# Fitting a helical minibinder to phage 186 late control gene B protein

How can a helix grip a surface that mixes oily side chains with groups that prefer water? This site on the late control gene B protein of Escherichia phage 186 posed that problem. Its strands offered tyrosine and methionine among polar and charged residues, while an adjoining loop offered isoleucine, amides and exposed backbone. Covering nonpolar groups is generally favorable, but burying polar ones is costly unless they find new hydrogen-bond partners.

All structures here were predicted, and each effect reflects a computed assessment of the interface, not a measurement.

Target: MFHCPKCHHAAHARTSRYLTENTKERYHQCQNINCSCTFMTMETIERFIVTPGAIDPAPPHPTVGGQRPLWL

Starting 86-residue binder: SRRELEMRIMSLVLNADLHEEKGDPGYMDKIKKIKSNAAELKRLADMGASSDELRLKAISIADDLILIAKSHARRNFIELRRRLLH

Backbone model:
């Protein structure tokens, strides 16, 4: 939860999208009806603490929204 | 710019969602209209409708929000409407 910078009431995180592979923007809506401020924040990867070497592609997912482990 | 228009459209959608469909029948009807029009505006924007078409619909929604808004929210919607004209 992010506090509204205008009235300090709770603001709820809403939709988000990637601007770049390292940066995501997110909309927030103040829940105080008398303020109704909408604001956007940006989340950026500051650094990698552990960086992997060669990476194999992830295994295929069985279904969207459901998960069933693939048995060998 | 198109990005600025899309941010303003999102503000209209999120503010439409903030209002509860409660109160007298006239208020509830207005809120239902605002929510429906905002959903349609978002859909048109996602489908790539022209900026001129989106702007006209956004101004109409902003006008409706101004009519029901209180306090600082009313001033915010008036400024948003002004920005949509540019």
């Amino acid at each position: 939860m992010f506090h509204c910078p205008k009235c300090h009431h709770a603001a709820h995180a809403r939709t988000s999208r990637y601007l770049t592979e390292n940066t995501k923007e997110r909309y927030h809506q103040c829940q105080n009806i008398n303020c109704s401020c909408t604001f956007m924040t940006m989340e950026t990867i500051e650094r990698f603490i552990v960086t992997p070497g060669a990476i194999d592609p992830a295994p295929p997912h069985p279904t969207v929204g459901g998960q069933r482990p693939l048995w060998l | 710019s198109r990005r600025e228009l899309e941010m303003r459209i999102m503000s209209l959608v999120l503010n439409a969602d903030l209002h509860e469909e409660k109160g007298d029948p006239g208020y509830m009807d207005k809120i239902k209209k605002i929510k429906s029009n905002a959903a349609e505006l978002k859909r048109l924007a996602d489908m790539g409708a022209s900026s001129d078409e989106l702007r006209l619909k956004a101004i109409s929604i902003a006008d409706d929000l101004i009519l029901i808004a209180k306090s600082h929210a009313r001033r915010n919607f008036i400024e948003l409407r002004r920005r949509l004209l540019h």

Each mutant carried edits to the binder and was compared with the baseline, the best design up to that point.

## Helix 1 across the strands and loop

The first mutant combined p.Ser11Thr and p.His19Tyr, both in helix 1. Ser11 had packed against and hydrogen-bonded to target Thr38, while His19 had rested on target Ile33. The pair was predicted to strengthen binding greatly and became the baseline.

Both new residues kept the packing, but Thr11 lacked the hydrogen bond, and binder Asn15 lost its bond to the target's Ser36 backbone. Binder Leu14 and Lys22 gained contacts with target Tyr27 and Gln31, respectively. Better nonpolar coverage may have outweighed the lost bonds, although neither edit could be credited alone.

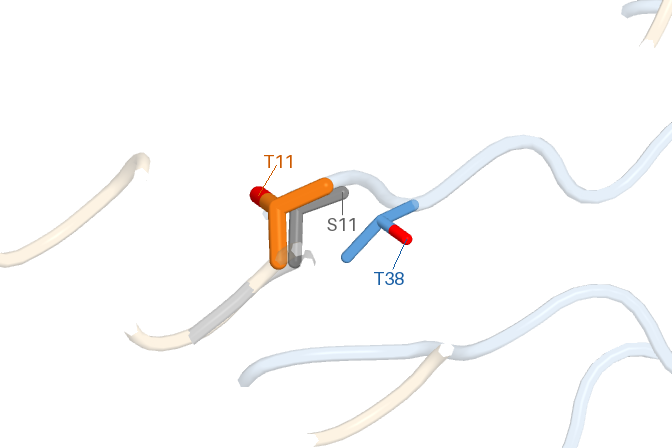
The p.Ser11Thr edit beside target Thr38, with the old side chain in gray, the new one in orange and the target in blue. The close-ups each come from a single predicted structure, whose polar contacts are dashed; a bond that most other predictions lack is treated as absent in the text.

Next came p.Lys22Tyr and p.Ala73His. Lys22 had lain against target Gln31; Ala73, in helix 4, had touched target Asn34 and Cys35 and shared a backbone hydrogen bond with Asn34. The edits were predicted to weaken binding severely. No reliable bound arrangement emerged, so crowding by the larger rings remained a conjecture.

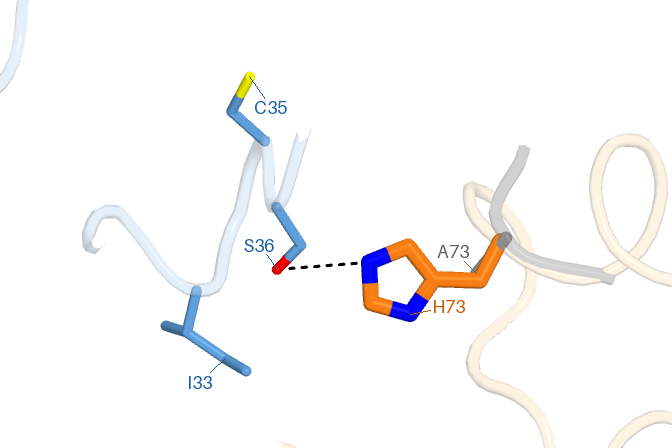
The p.Ala73His edit near target Ile33, Cys35 and Ser36, with the old binder superimposed on the new pose.

## Around target Ser36 and Thr38

The edits p.Thr11Gln and p.Phe77Leu replaced residues that had packed against target Thr38 and Ser36, respectively. Binding was predicted to weaken. Gln11 still met Thr38, but Leu77, in helix 4, had no lasting contact, and binder Asn15 lost its hydrogen bond to target Gln29. Leucine may have lacked the ring's reach, or glutamine may have disturbed its polar neighbor.

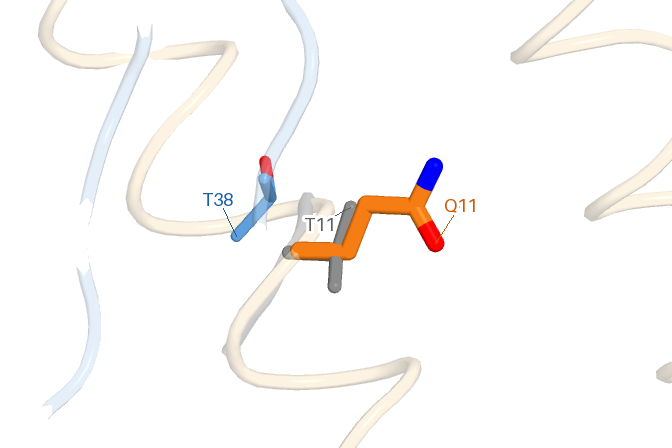
The p.Thr11Gln edit beside target Thr38.

Another mutant paired p.Asn15Gln with p.Lys70Asn. Asn15 had hydrogen-bonded to target Gln29, Ser36 and Thr38, whereas Lys70, in a binder loop, had only grazed target Asn34. The combination was predicted to weaken binding.

Gln15 kept all those partners, and new hydrogen bonds appeared. However, binder Leu14 left target Gln29, and binder His72 lost its backbone bond to target Asn34. The longer amide perhaps shifted the binder, a reminder that extra hydrogen bonds need not improve a fit.

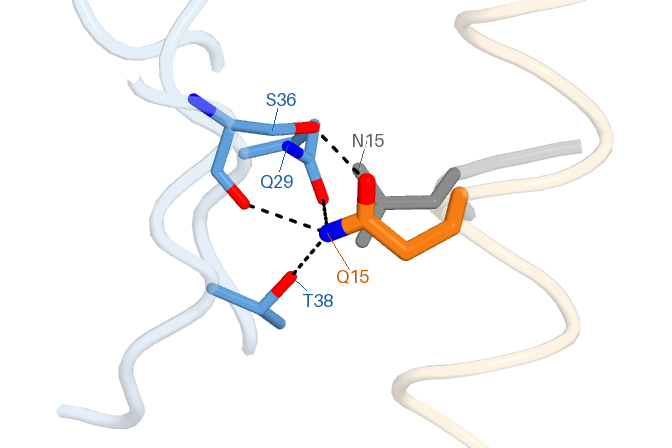
The p.Asn15Gln edit among target Gln29, Ser36 and Thr38.

## Helix 4 and the target loop

With p.Lys22Tyr and p.Ala73Glu, the residues touching target Gln31, Asn34 and Cys35 changed again. A large weakening of binding was predicted, and the binder could not be placed with confidence. A carboxylate might sit poorly against the loop's backbone, but Tyr22 was present in both this and the His73 mutant and could have explained either result.

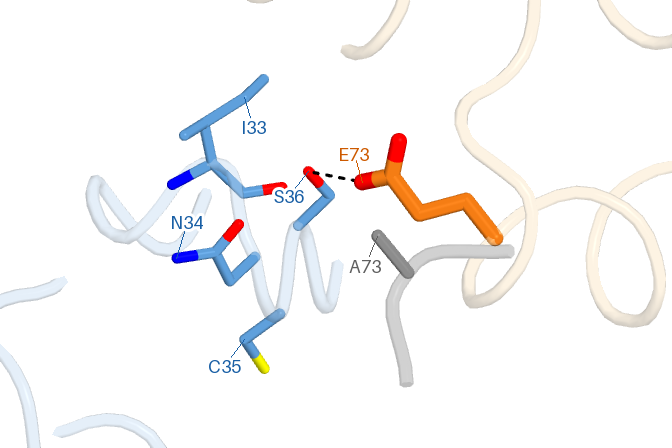
The p.Ala73Glu edit near target Ile33, Asn34, Cys35 and Ser36.

The pair p.Lys70Leu and p.Ala73Thr altered the lysine skimming target Asn34 and the alanine nestled against Asn34 and Cys35. It was predicted to weaken binding. Leu70 reached target Ile33 and Thr73 added target Ser36, but binder residues 72 and 73 lost their backbone bonds to Asn34, and binder Phe77 left Ser36. A side chain larger than alanine plausibly held the backbones apart.

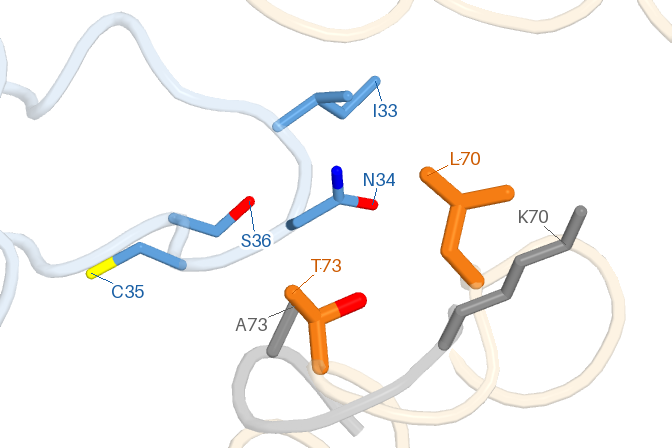
The p.Ala73Thr and p.Lys70Leu edits with target Ile33, Asn34, Cys35 and Ser36.

Three edits arrived together: p.Leu14Gln, p.Gly23Leu and p.Asn76Trp. Leu14 had packed among target Arg14, Tyr27 and Gln29, the loop residue Gly23 had brushed target Ile33, and Asn76 had hydrogen-bonded to the target's Cys35 backbone. This mutant was predicted to weaken binding sharply. Its pose was too uncertain to interpret, leaving lost nonpolar packing, a strained loop and tryptophan's bulk as possible causes.

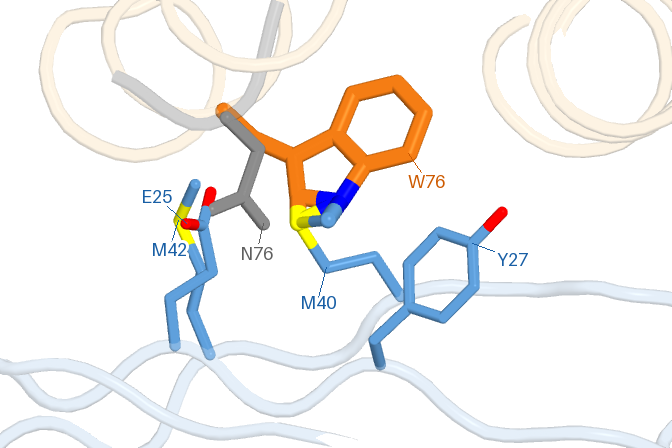
The p.Asn76Trp edit near target Glu25, Tyr27, Met40 and Met42, with the old binder superimposed on the new pose.

In the mutant carrying p.Tyr19Val and p.Phe77Thr, small branched residues replaced the rings lying on target Ile33 and Ser36. Predicted binding weakened greatly. Val19 scarcely reached Ile33, and Thr77 made no consistent contact, suggesting that too much of the target loop had been uncovered.

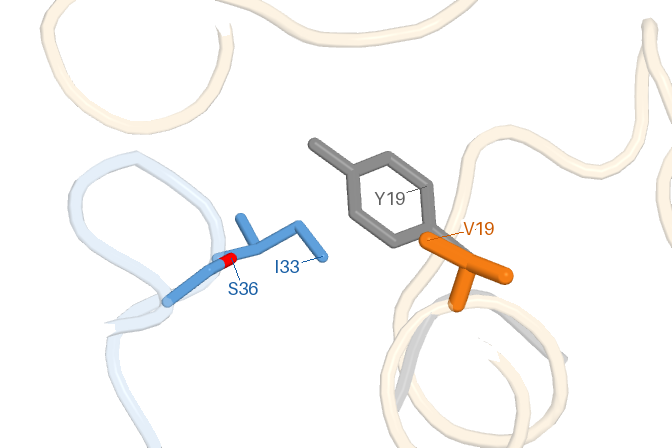
The p.Tyr19Val edit beside target Ile33 and Ser36.

At the entrance to helix 4, p.Ser71Asp and p.His72Asp changed a serine that had grazed target Asn34 and a histidine bonded to it backbone to backbone. Binding was predicted to stay about the same, so the baseline stood. Asp71 packed against Asn34, and Asp72 kept the bond, probably because a backbone interaction asked little of this side chain.

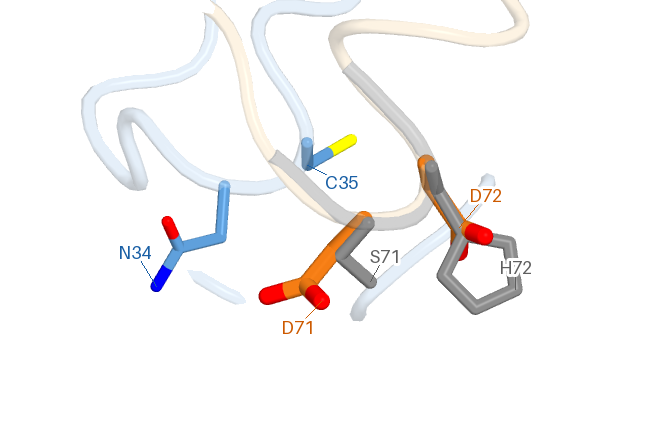
The p.His72Asp and p.Ser71Asp edits beside target Asn34 and Cys35.

## Target Thr38, target Ile33 and the supporting helices

The edits p.Thr11Ser and p.Tyr19Phe revisited the residues packed against target Thr38 and Ile33. They were predicted to strengthen binding slightly, and both were carried forward. Ser11 regained its hydrogen bond to Thr38, binder Asn15 recovered its bond to the target's Ser36 backbone, and Phe19 stayed on Ile33.

This baseline differed from the start only at position 19, which isolated phenylalanine in place of histidine as the source of the gain so far. A nonpolar ring presumably suited isoleucine's hydrocarbon better than a polar imidazole did.

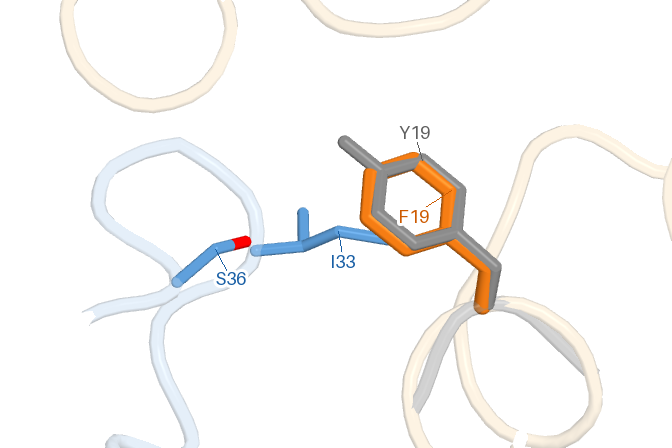
The p.Tyr19Phe edit beside target Ile33 and Ser36.

The following mutant carried p.Lys30Thr in helix 2, p.Leu56Ile in helix 3 and p.His86Gln at the binder's end. None of the old residues had steadily touched the target. Predicted binding was essentially unchanged, and the edits were dropped. The replacements also stayed off the interface, which likely explained the indifference.

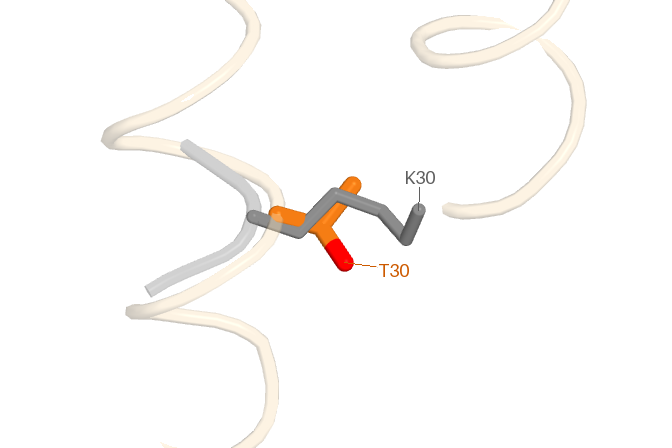
The p.Lys30Thr edit, with no target residue near enough to draw.

Then p.Leu56Ile returned alongside p.Leu65Phe and p.His72Gln. The helix 3 leucines had lacked lasting target contacts, while His72 had made its backbone bond to target Asn34. A slight strengthening of binding was predicted, and all three edits entered the baseline.

Gln72 preserved the bond and binder Ser71 settled against Asn34, while Ile56 and Phe65 remained out of steady contact. A subtle adjustment near helix 4 was possible, but the contacts did not reveal which edit helped.

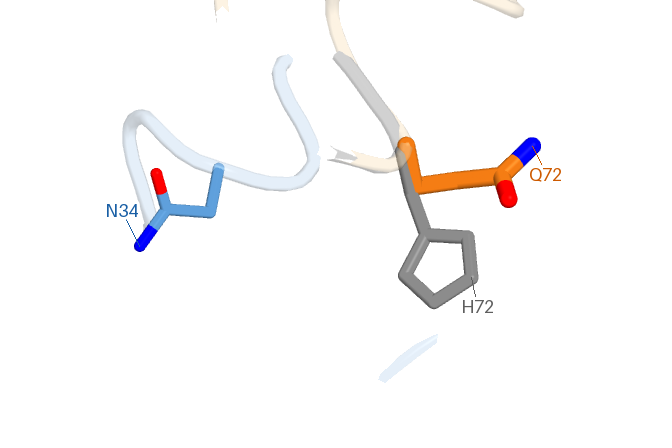
The p.His72Gln edit beside target Asn34.

## The nonpolar face of helix 1 and its neighbors

One mutant combined p.Ser11Thr, p.Leu14Phe and p.Phe19Met. On the target, Ser11 had bonded to Thr38, Leu14 had touched Arg14, Tyr27 and Gln29, and Phe19 had covered Ile33. The set was predicted to weaken binding.

The replacements kept those contacts, and binder Asp17 gained a salt bridge to target Arg14. Yet binder Met10, Leu18 and Ser71 lost their packing against target Thr15, Ser36 and Asn34, respectively. The bulkier Phe14 may have lifted its neighbors away, though it was not tested alone.

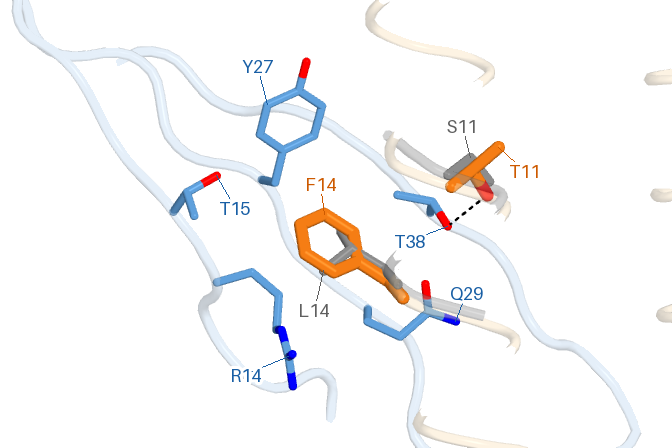
The p.Leu14Phe and p.Ser11Thr edits with target Arg14, Thr15, Tyr27, Gln29 and Thr38.

The next edits were p.Met10Phe, p.Phe19Ala and p.Ala73Tyr. Met10 had lain on target Thr15 and Tyr27, Phe19 on target Ile33, and Ala73 against target Asn34 and Cys35. Together they were predicted to weaken binding greatly. No trustworthy pose resulted, although the outcome was consistent with limited room at position 73.

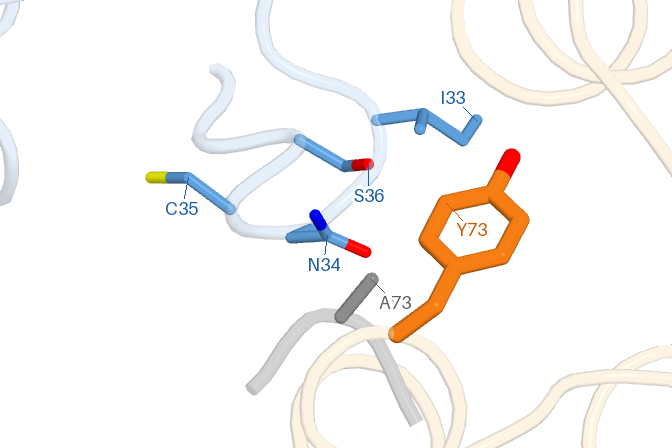
The p.Ala73Tyr edit near target Ile33, Asn34, Cys35 and Ser36.

With p.Phe19Val and p.Asn76Met, the binder exchanged its ring on target Ile33 and its amide bonded to the target's Cys35 backbone. Binding was predicted to change little, and the baseline was retained. Val19 only brushed Ile33, while Met76 packed against target Ser36, which binder Phe77 no longer touched. Methionine may have compensated for the losses; an aromatic residue at position 19 was evidently not essential in every setting.

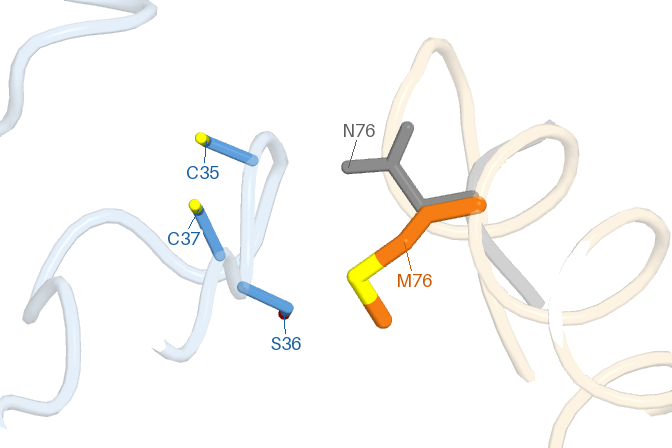
The p.Asn76Met edit beside target Cys35, Ser36 and Cys37.

Over the strands, p.Met7Leu and p.Leu14Asn replaced a methionine spanning target Tyr27 and Met40 and the leucine among target Arg14, Tyr27 and Gln29. Much weaker binding was predicted. Leu7 no longer reached Met40, Asn14 lost Tyr27, and binder Met10 left both Thr15 and Tyr27 of the target. Shorter reach and greater polarity probably undid the nonpolar cluster around the tyrosine.

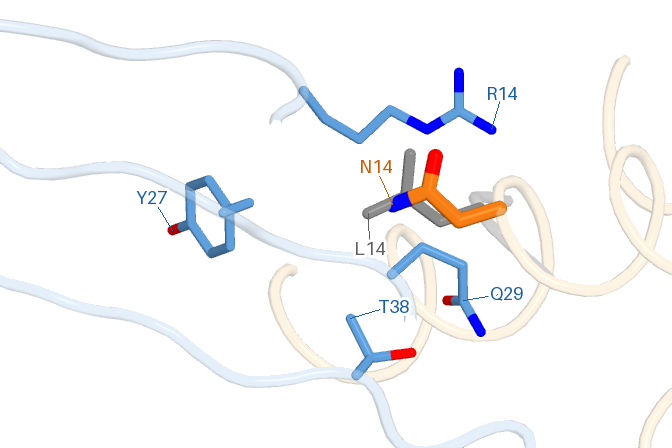
The p.Leu14Asn edit with target Arg14, Tyr27, Gln29 and Thr38.

The edits p.Met7Phe, p.Leu14Phe and p.Phe19Tyr changed the same two residues around target Tyr27, plus the ring on target Ile33. They were predicted to weaken binding. Each new ring kept its predecessor's partners, but binder Asn15 lost its hydrogen bond to target Thr38. Binder Met10 and Leu18 also left target Thr15 and Ser36, as in the earlier Phe14 mutant, which supported the inference that this ring was too bulky.

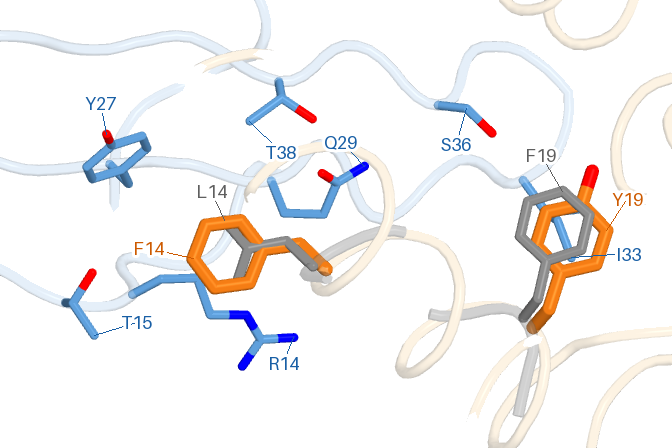
The p.Leu14Phe and p.Phe19Tyr edits with target Arg14, Thr15, Tyr27, Gln29, Ile33, Ser36 and Thr38.

## The whole interface

The best design carried p.His19Phe, p.Leu56Ile, p.Leu65Phe and p.His72Gln relative to the start. These edits were predicted to strengthen binding greatly, although confidence in the modelled interface was only moderate.

Final binder: SRRELEMRIMSLVLNADLFEEKGDPGYMDKIKKIKSNAAELKRLADMGASSDELRIKAISIADDFILIAKSQARRNFIELRRRLLH

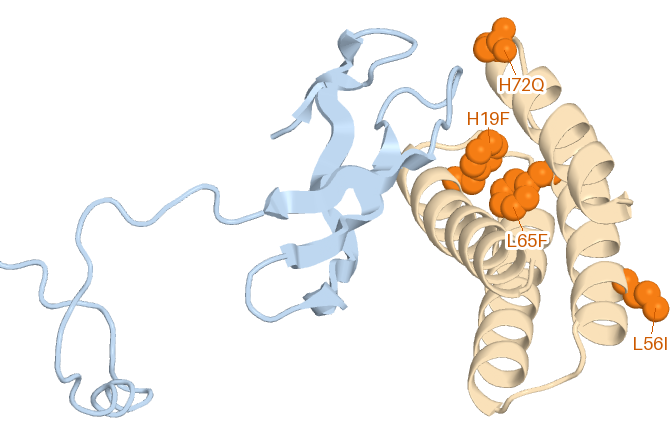
The final complex, with the target in pale blue, the binder in pale orange and side chains that differ from the start as orange spheres.

Over the target's strands, the predictions favored flexible or medium-sized nonpolar side chains: binder Met7, Met10 and Leu14 around target Tyr27. Beside them, they favored compact polar residues, with binder Ser11 bonding to target Thr38 and binder Asn15 to target Gln29, Ser36 and Thr38. Threonine was also tolerated at position 11. The best-isolated preference was for phenylalanine over histidine at binder position 19, against target Ile33.

At the target loop, the predictions favored a close backbone approach to Asn34 by binder residues 72 and 73. Position 72 accepted varied side chains, whereas every mutant that enlarged Ala73 fared worse. Nonpolar cover on target Ser36, from binder Phe77 or perhaps Met76, also seemed useful. The changes to avoid appeared to be bulk at binder position 73, polar or aromatic residues at 14, glutamine at 11 or 15, tyrosine at 22 and smaller residues at 77. Each of those cautions was an inference from mutants carrying several edits.